# Side-chain replacements in a nanobody against a bacterial TPR protein

Target, a bacterial tetratricopeptide repeat (TPR) protein: MVTHSSPILTTGTEKEQGDTHGRVDHGSLGTSLHFLGSCLWSVGKYDEARPWFERAVTEAEQGDTHGRVDHGSLKSSLRTLAVCYRRLGRLDDTMKLEERISRI

Starting nanobody: QVQLQESGGGLVQPGGSLRLSCAASGSISDVHDVGWYRQTPGNQRELVATILRFGFKKYADSLKGRFTISRENAENTVYLQMNSLKPEDTAIYYCKYGLITRGYDFEDYWGQGTQVTVSS

Modelled complex:
């Protein structure tokens, strides 16, 4: 993992020997993907933003390095994706997300 | 309905500092972005700094390093700390809140603007 795992971390001590290394914080990845979608959205590229918002939701559902899902963050990402689908005229997809948001 | 109250503008010498504040009141439920824009006569309003979802911040490239945006969620207030001010920073500064409505629309709310003047 070369991106920002600066040191190798490890952190996990070892830990552990491999079973705690390489875990992905999907929550943080999700928020970074949401940011990329938001940049595209801000310049009017709604169709190009959509797959980034979709990936942001998929990653947020998988949780942090311990599998814990931040439901507030997931709900926020789902609401943004719903707005994106609505602006694109995808009303069936919007309604599916509204139903899902209501259950969180 | 959201109402924005800006403050902190004024006259300052080159090299000086100002801190702008924008307090929001009303029904503030789902803030997608909040930030500061500025406008000089004859030009389009331009982004200065904004806070996006999840705490990400975006600054105009020409301003990086001199201005810092921050937010106090408990009081629905956003701040712009402006350091090392230059005459070209003279402008009307506007606060903006972008909200996602219950109907899944996006709505922008703008403040009235506060004048910042940097002159010797």
């Amino acid at each position: 993992m070369v991106t920002h795992s600066s040191p190798i971390l490890t952190t996990g001590t070892e830990k552990e020997q491999g079973d705690t290394h390489g875990r992905v914080d999907h929550g943080s990845l999700g928020t970074s993907l949401h940011f990329l979608g938001s940049c595209l959205w801000s310049v009017g590229k709604y169709d190009e933003a959509r797959p980034w918002f979709e990936r942001a939701v998929t990653e947020a559902e998988q949780g942090d390095t311990h599998g814990r899902v931040d439901h507030g963050s997931l709900k926020s990402s789902l609401r943004t994706l719903a707005v994106c689908y609505r602006r694109l005229g995808r009303l069936d997809d919007t309604m599916k997300l509204e139903e899902r948001i209501s259950r969180i | 309905q959201v109402q924005l109250q800006e403050s902190g503008g004024g006259l300052v010498q080159p090299g000086g500092s100002l801190r702008l504040s924008c307090a929001a009141s009303g029904s503030i439920s789902d803030v997608h972005d909040v930030g500061w824009y500025r406008q000089t006569p004859g030009n389009q309003r331009e982004l200065v700094a904004t806070i996006l979802r999840f705490g990400f911040k975006k600054y105009a490239d020409s301003l990086k390093g001199r201005f810092t945006i921050s937010r106090e969620n408990a009081e629905n207030t956003v701040y712009l700390q402006m350091n090392s001010l230059k005459p070209e920073d003279t402008a009307i500064y506007y606060c903006k809140y972008g909200l996602i409505t219950r109907g899944y629309d996006f709505e922008d709310y703008w403040g009235q603007g506060t004048q910042v003047t940097v002159s010797s």

Numbering runs sequentially along each chain, without an antibody scheme. Every structure and binding verdict here came from computation, not experiment.

The site lay on the target's helices. Nanobody CDR2 residues L52, R53, F54 and F56 covered target T31, H34, F35, S73 and S76, with R53 also hydrogen-bonding to target T80. In CDR3, I100 and Y104 lay against a patch formed by target R79, A82, V83, E98 and I101. Nanobody D30 and D105 formed salt bridges with target R79 and R86, respectively.

## Design 1: L52→R and R53→E

L52→R with R53→E was predicted to impair binding severely. No reliable pose emerged. Placing a charge where leucine had touched target F35 may have been costly, as may losing arginine's reach to target S76 and T80.

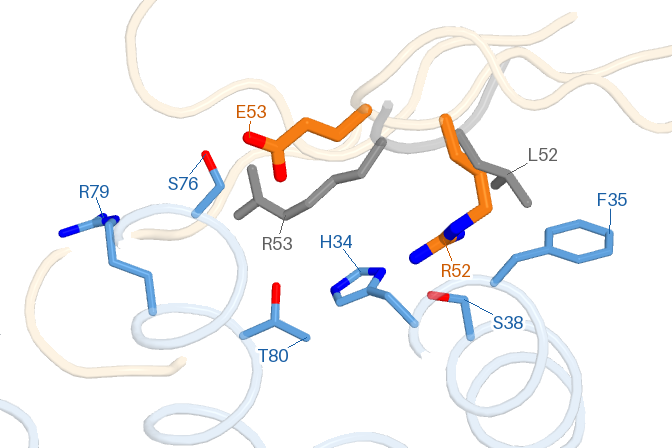
L52→R and R53→E overlaid on the earlier pose near target H34, F35 and T80, with old side chains gray, new ones orange and target residues blue. The close-ups each come from a single predicted structure, whose polar contacts are dashed; the description keeps to bonds found in a majority of the models.

## Design 2: R53→D and Y104→L

With R53→D and Y104→L, computed binding went down. Aspartate hydrogen-bonded to target H34 but lost S76 and T80. Leucine kept target R79 and E98 and gained a backbone hydrogen bond to R86, while losing A82, V83 and I101. Both smaller side chains covered less of their patches.

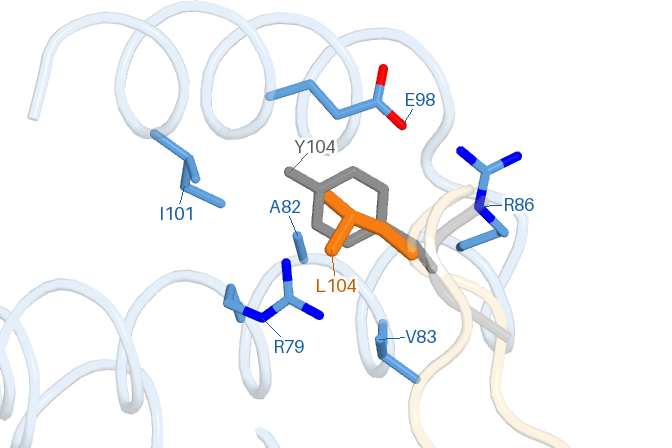
Y104→L amid target R79, A82, V83, R86, E98 and I101.

## Design 3: H32→S and I100→E

H32→S and I100→E made the nanobody far less likely to bind, by the model. Its placement became uncertain. H32 had only grazed the target, whereas I100 had rested on target R79 and V83, so a carboxylate beside that valine was a plausible culprit.

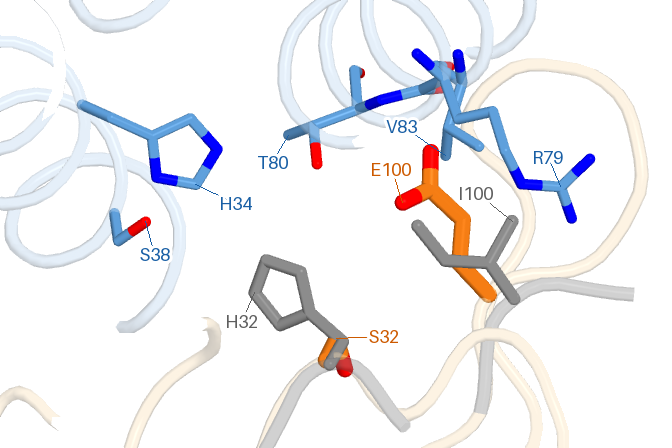
H32→S and I100→E overlaid on the earlier pose near target S38, R79 and V83.

## Design 4: R53→D, R102→G and G103→E

Together, R53→D, R102→G and G103→E lowered computed binding. Aspartate hydrogen-bonded to target H34 and T80, position 102 still lacked a steady partner, and glutamate merely brushed target E98. The nanobody shifted, gaining target W41 and S42, while its F54 left target S73. As in design 2, shortening R53 may have mattered.

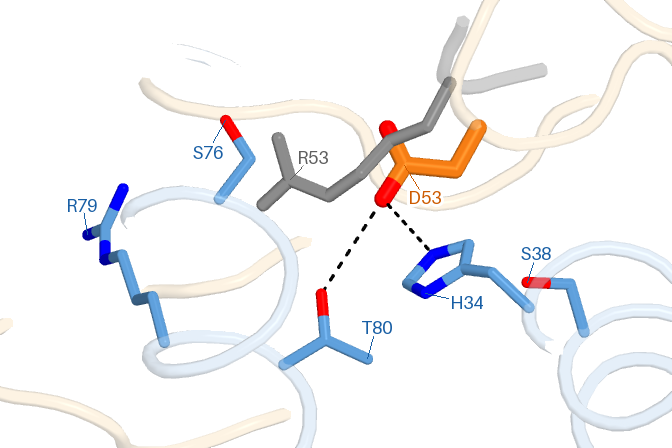
R53→D near target H34, S76 and T80.

## Design 5: L52→I and D105→Y

L52→I with D105→Y was predicted to improve binding. Isoleucine kept target F35 and added S38. Tyrosine exchanged the salt bridge to target R86 for a hydrogen bond and packing, which suits arginine's broad, flat end. Nanobody H32 and R53 also gained hydrogen bonds. Neither replacement could be credited alone, and both were carried forward in the best design so far.

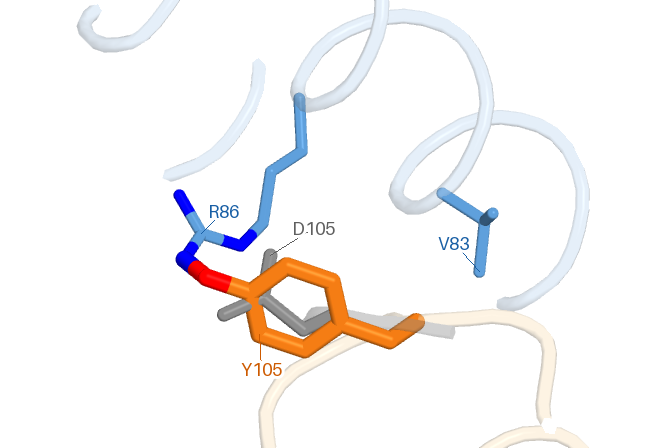
D105→Y beside target V83 and R86.

## Design 6: G55→T and G103→R

Computed binding fell sharply with G55→T and G103→R. The model found no dependable pose. Neither glycine had made much contact, so contacts did not explain the drop. Position 55 may have needed a backbone shape that glycine adopts easily.

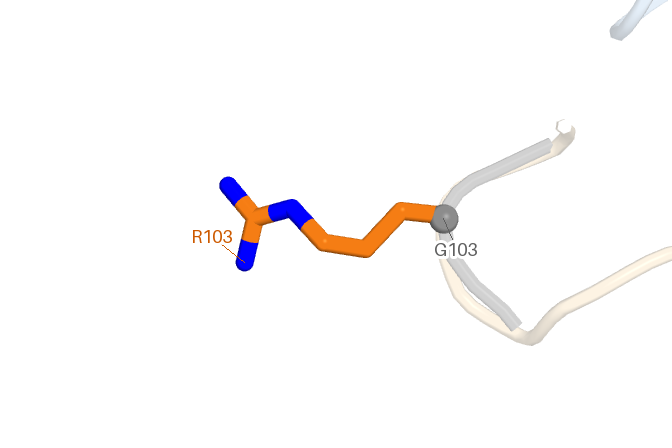
G103→R, with no target residue near enough to draw.

## Design 7: I52→Q and Y59→R

The model judged I52→Q with Y59→R much less likely to bind. No convincing complex formed. Y59 had lacked a steady partner, but I52 had lain against target F35 and S38, where a polar amide probably suited the aromatic ring less well.

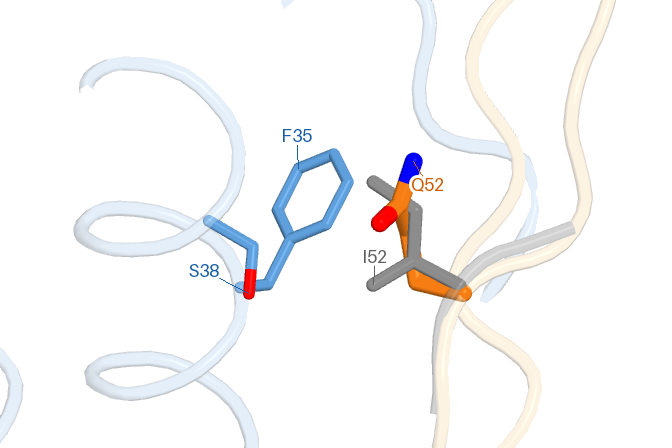
I52→Q overlaid on the earlier pose beside target F35 and S38.

## Design 8: K57→P, G103→P and Y105→D

K57→P, G103→P and Y105→D were predicted to impair binding greatly. The pose was unresolved. Positions 57 and 103 had made only glancing contacts, but prolines could have distorted both loops. The tyrosine lying against target R86 was also gone.

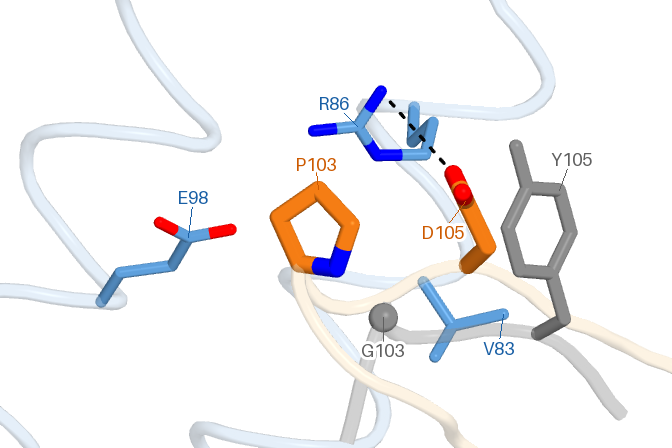
G103→P and Y105→D near target V83, R86 and E98.

## Design 9: G55→P and Y104→L

With G55→P and Y104→L, computed binding dropped steeply. The nanobody had no trustworthy placement. Leucine at 104 had allowed a pose in design 2, which cast suspicion on proline at 55, a possible strain on the loop between F54 and F56.

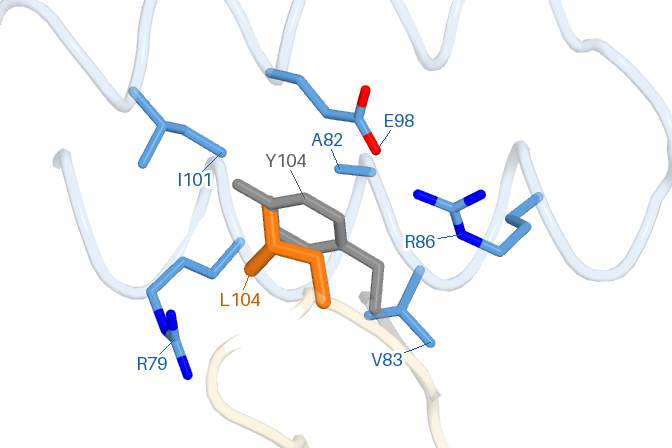
Y104→L near target R79, A82, V83, E98 and I101.

## Design 10: K58→I and Y59→R

K58→I and Y59→R left the design far less likely to bind, by the model. Lysine had skimmed target C39, whereas isoleucine settled against F35, S38 and C39. Arginine just reached target L9. The pose shifted, however, and nanobody H32 and R53 lost hydrogen bonds to target S38 and S76. Those losses may have outweighed the added packing.

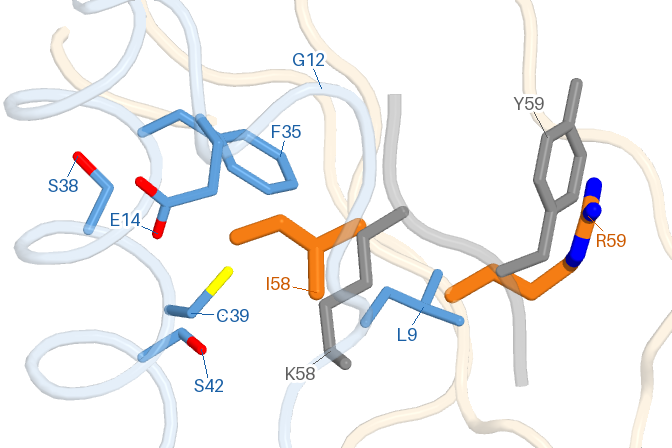
K58→I and Y59→R near target L9, F35, S38 and C39.

## Design 11: K58→M, G103→K and Y104→L

Computed binding went up with K58→M, G103→K and Y104→L. Methionine, flexible and nonpolar, packed against target F35 and C39. K103 and L104 each made a backbone hydrogen bond to target R86, and leucine retained target R79, E98 and I101 while giving up A82 and V83. Leucine's mixed history suggested that its value depended on the accompanying replacements. This became the best design so far, with all three kept.

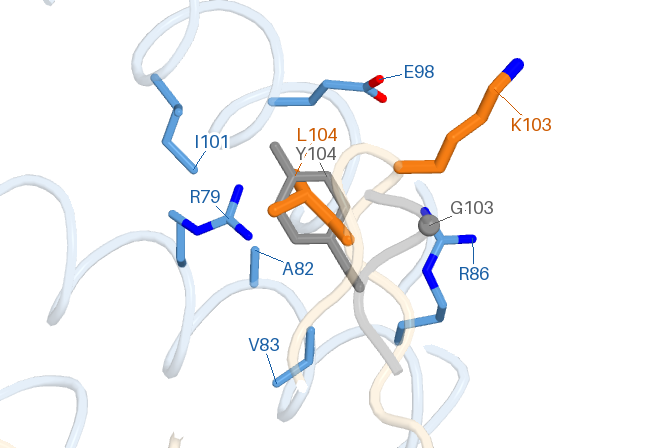
G103→K and Y104→L near target R79, R86, E98 and I101.

## Design 12: L104→P and Y105→F

L104→P with Y105→F was predicted to weaken binding drastically. No credible pose remained. Phenylalanine preserved the ring that had met target R86, so proline seemed the likelier problem: it could have bent the backbone that hydrogen-bonded to this arginine.

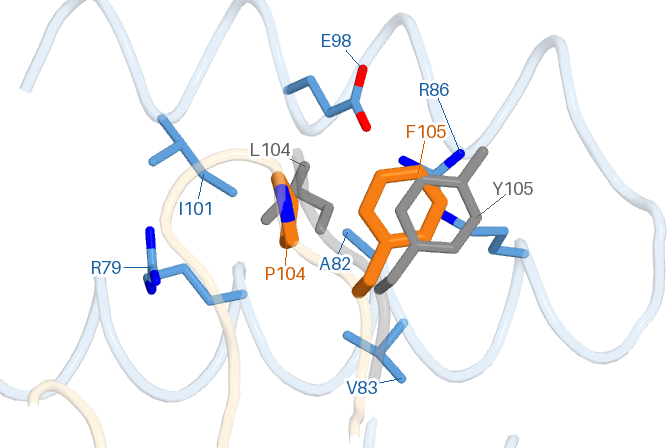
L104→P and Y105→F near target R79, R86 and I101.

## Design 13: F56→Y and I100→W

By the model, F56→Y and I100→W made binding much less likely. The complex could not be placed reliably. Tryptophan may have crowded the space at target R79, T80 and V83, while tyrosine added a polar group near target T31 and F35.

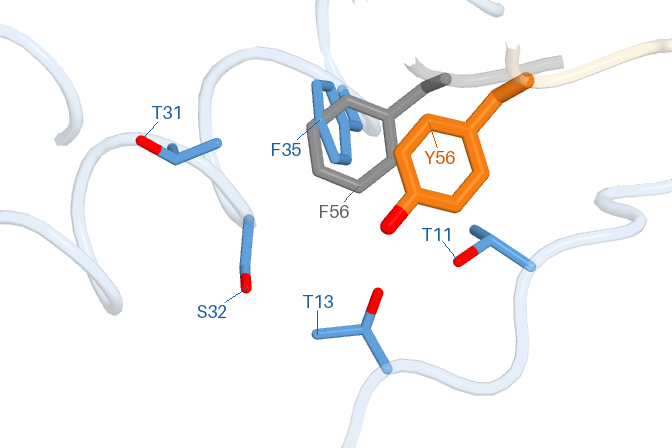
F56→Y near target T31, S32 and F35.

## Design 14: I52→N, K103→G and Y105→D

I52→N, K103→G and Y105→D sent computed binding far down. Asparagine only grazed target H34 and F35, and glycine lost the backbone bond to target R86, although aspartate restored the salt bridge. Nanobody R53 also lost its packing with target H34 and its bond to the S76 backbone, suggesting that nonpolar bulk at 52 helped seat CDR2.

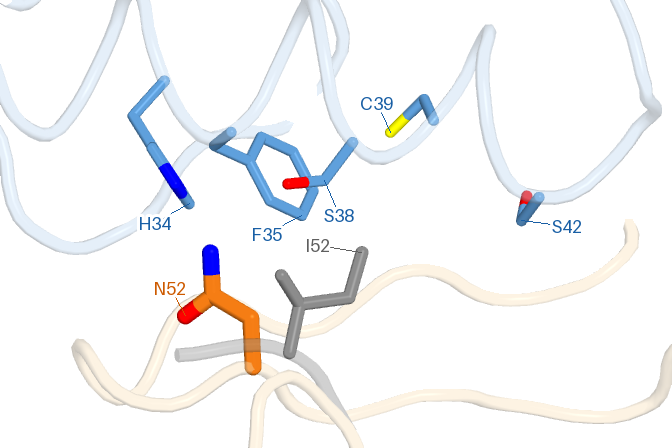
I52→N near target H34, F35 and S38.

## Design 15: F56→Y and I100→M

A large loss of binding was predicted for F56→Y with I100→M. Methionine reproduced isoleucine's contacts. Tyrosine kept target T31 and F35, reached T13 and S32, and hydrogen-bonded to T31 and S32. The pose moved, but these richer contacts did not explain the decline.

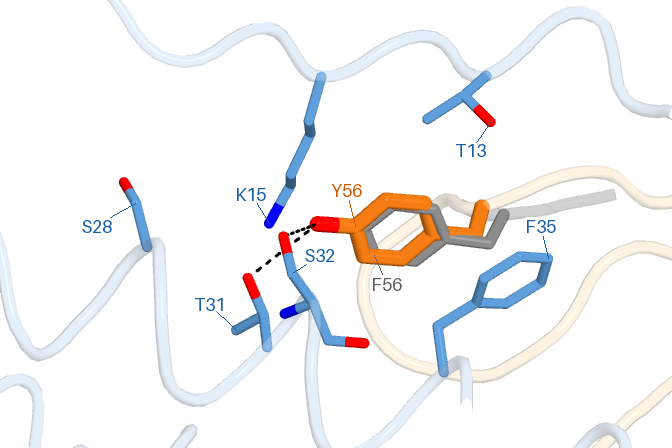
F56→Y near target T13, T31, S32 and F35.

## Design 16: R53→W and F106→T

Computed binding plunged with R53→W and F106→T. The model could not settle on a pose. Tryptophan probably could not reproduce arginine's hydrogen bonds to target S76, and threonine removed the ring that had rested on target W41 and V83. Either could have been responsible.

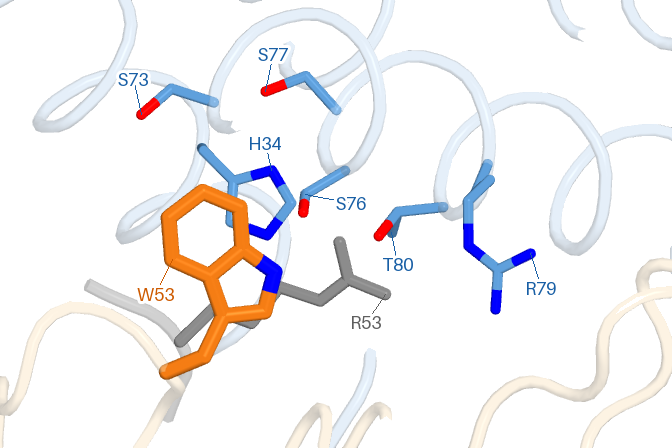
R53→W near target H34, S76, R79 and T80.

## Design 17: I52→N, F56→Y and K57→M

I52→N, F56→Y and K57→M were predicted to impair binding heavily. Tyrosine again hydrogen-bonded to target T31 and S32, while methionine made only slight contact. Asparagine gave up firm packing with target F35 and S38, and nanobody R53 loosened as in design 14, supporting a nonpolar role for position 52.

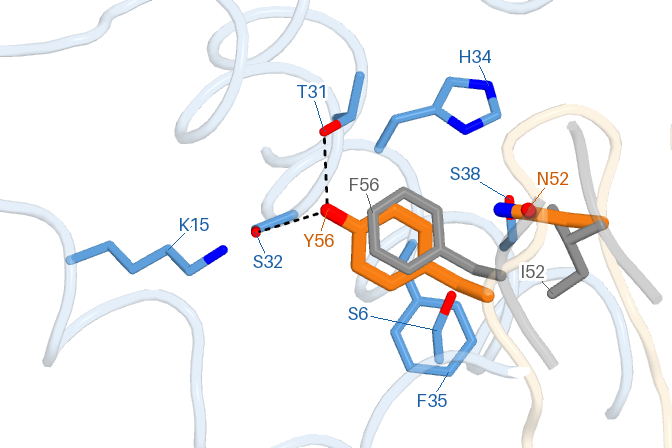
I52→N and F56→Y near target T31, S32, F35 and S38.

## Design 18: H32→L and I52→L

H32→L with I52→L made the nanobody more likely to bind, by the model. L32 traded histidine's hydrogen bond to target S38 for packing against W41, whose ring suits a nonpolar partner, and kept T80. L52 retained target F35 and S38. Nanobody D33 gained a hydrogen bond to target S42, although R53 lost its bond to the target S76 backbone and M58 left target F35. Both replacements were kept.

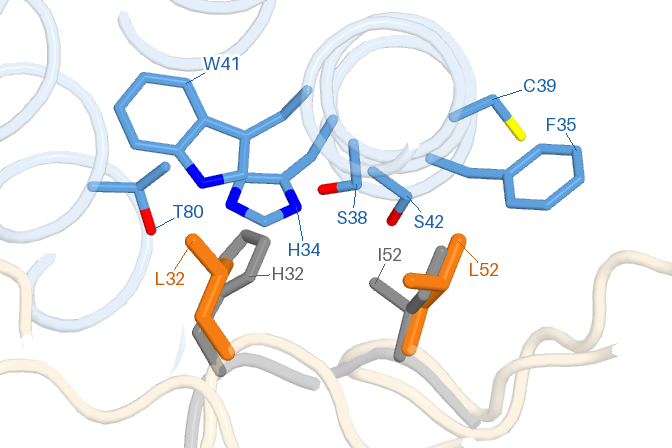
H32→L and I52→L near target F35, S38, W41 and T80.

## What this target wants from a binder

Design 18 was the best overall, with a confidently modelled interface and far better predicted binding than the start. It carried H32→L, K58→M, G103→K, Y104→L and D105→Y, with position 52 back at leucine.

Final nanobody: QVQLQESGGGLVQPGGSLRLSCAASGSISDVLDVGWYRQTPGNQRELVATILRFGFKMYADSLKGRFTISRENAENTVYLQMNSLKPEDTAIYYCKYGLITRKLYFEDYWGQGTQVTVSS

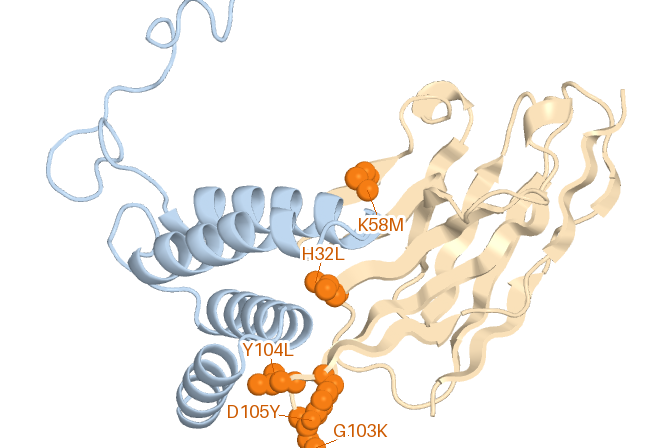
The final complex, with the target pale blue, the nanobody pale orange and side chains differing from the start as orange spheres.

The predictions favored nonpolar side chains on the target's exposed helical faces: leucine or isoleucine at 52 against target F35, L32 and F106 against target W41, M58 against target C39, and I100 against target R79, T80 and V83. Nanobody F54 and F56 supplied rings around target T31. At target R86, the favored arrangement combined Y105 packing with a backbone hydrogen bond from L104. Long, polar R53 spanned target H34, S76 and T80, while D30 and D33 paired with target R79 and S42.

The predictions disfavored designs with polar or charged residues at 52, substitutes for G55, R53 or I100, tyrosine at 56, arginine at 59, or prolines in these loops. Because replacements always came in groups, these preferences remained inferences, and extra contacts alone did not ensure better computed binding.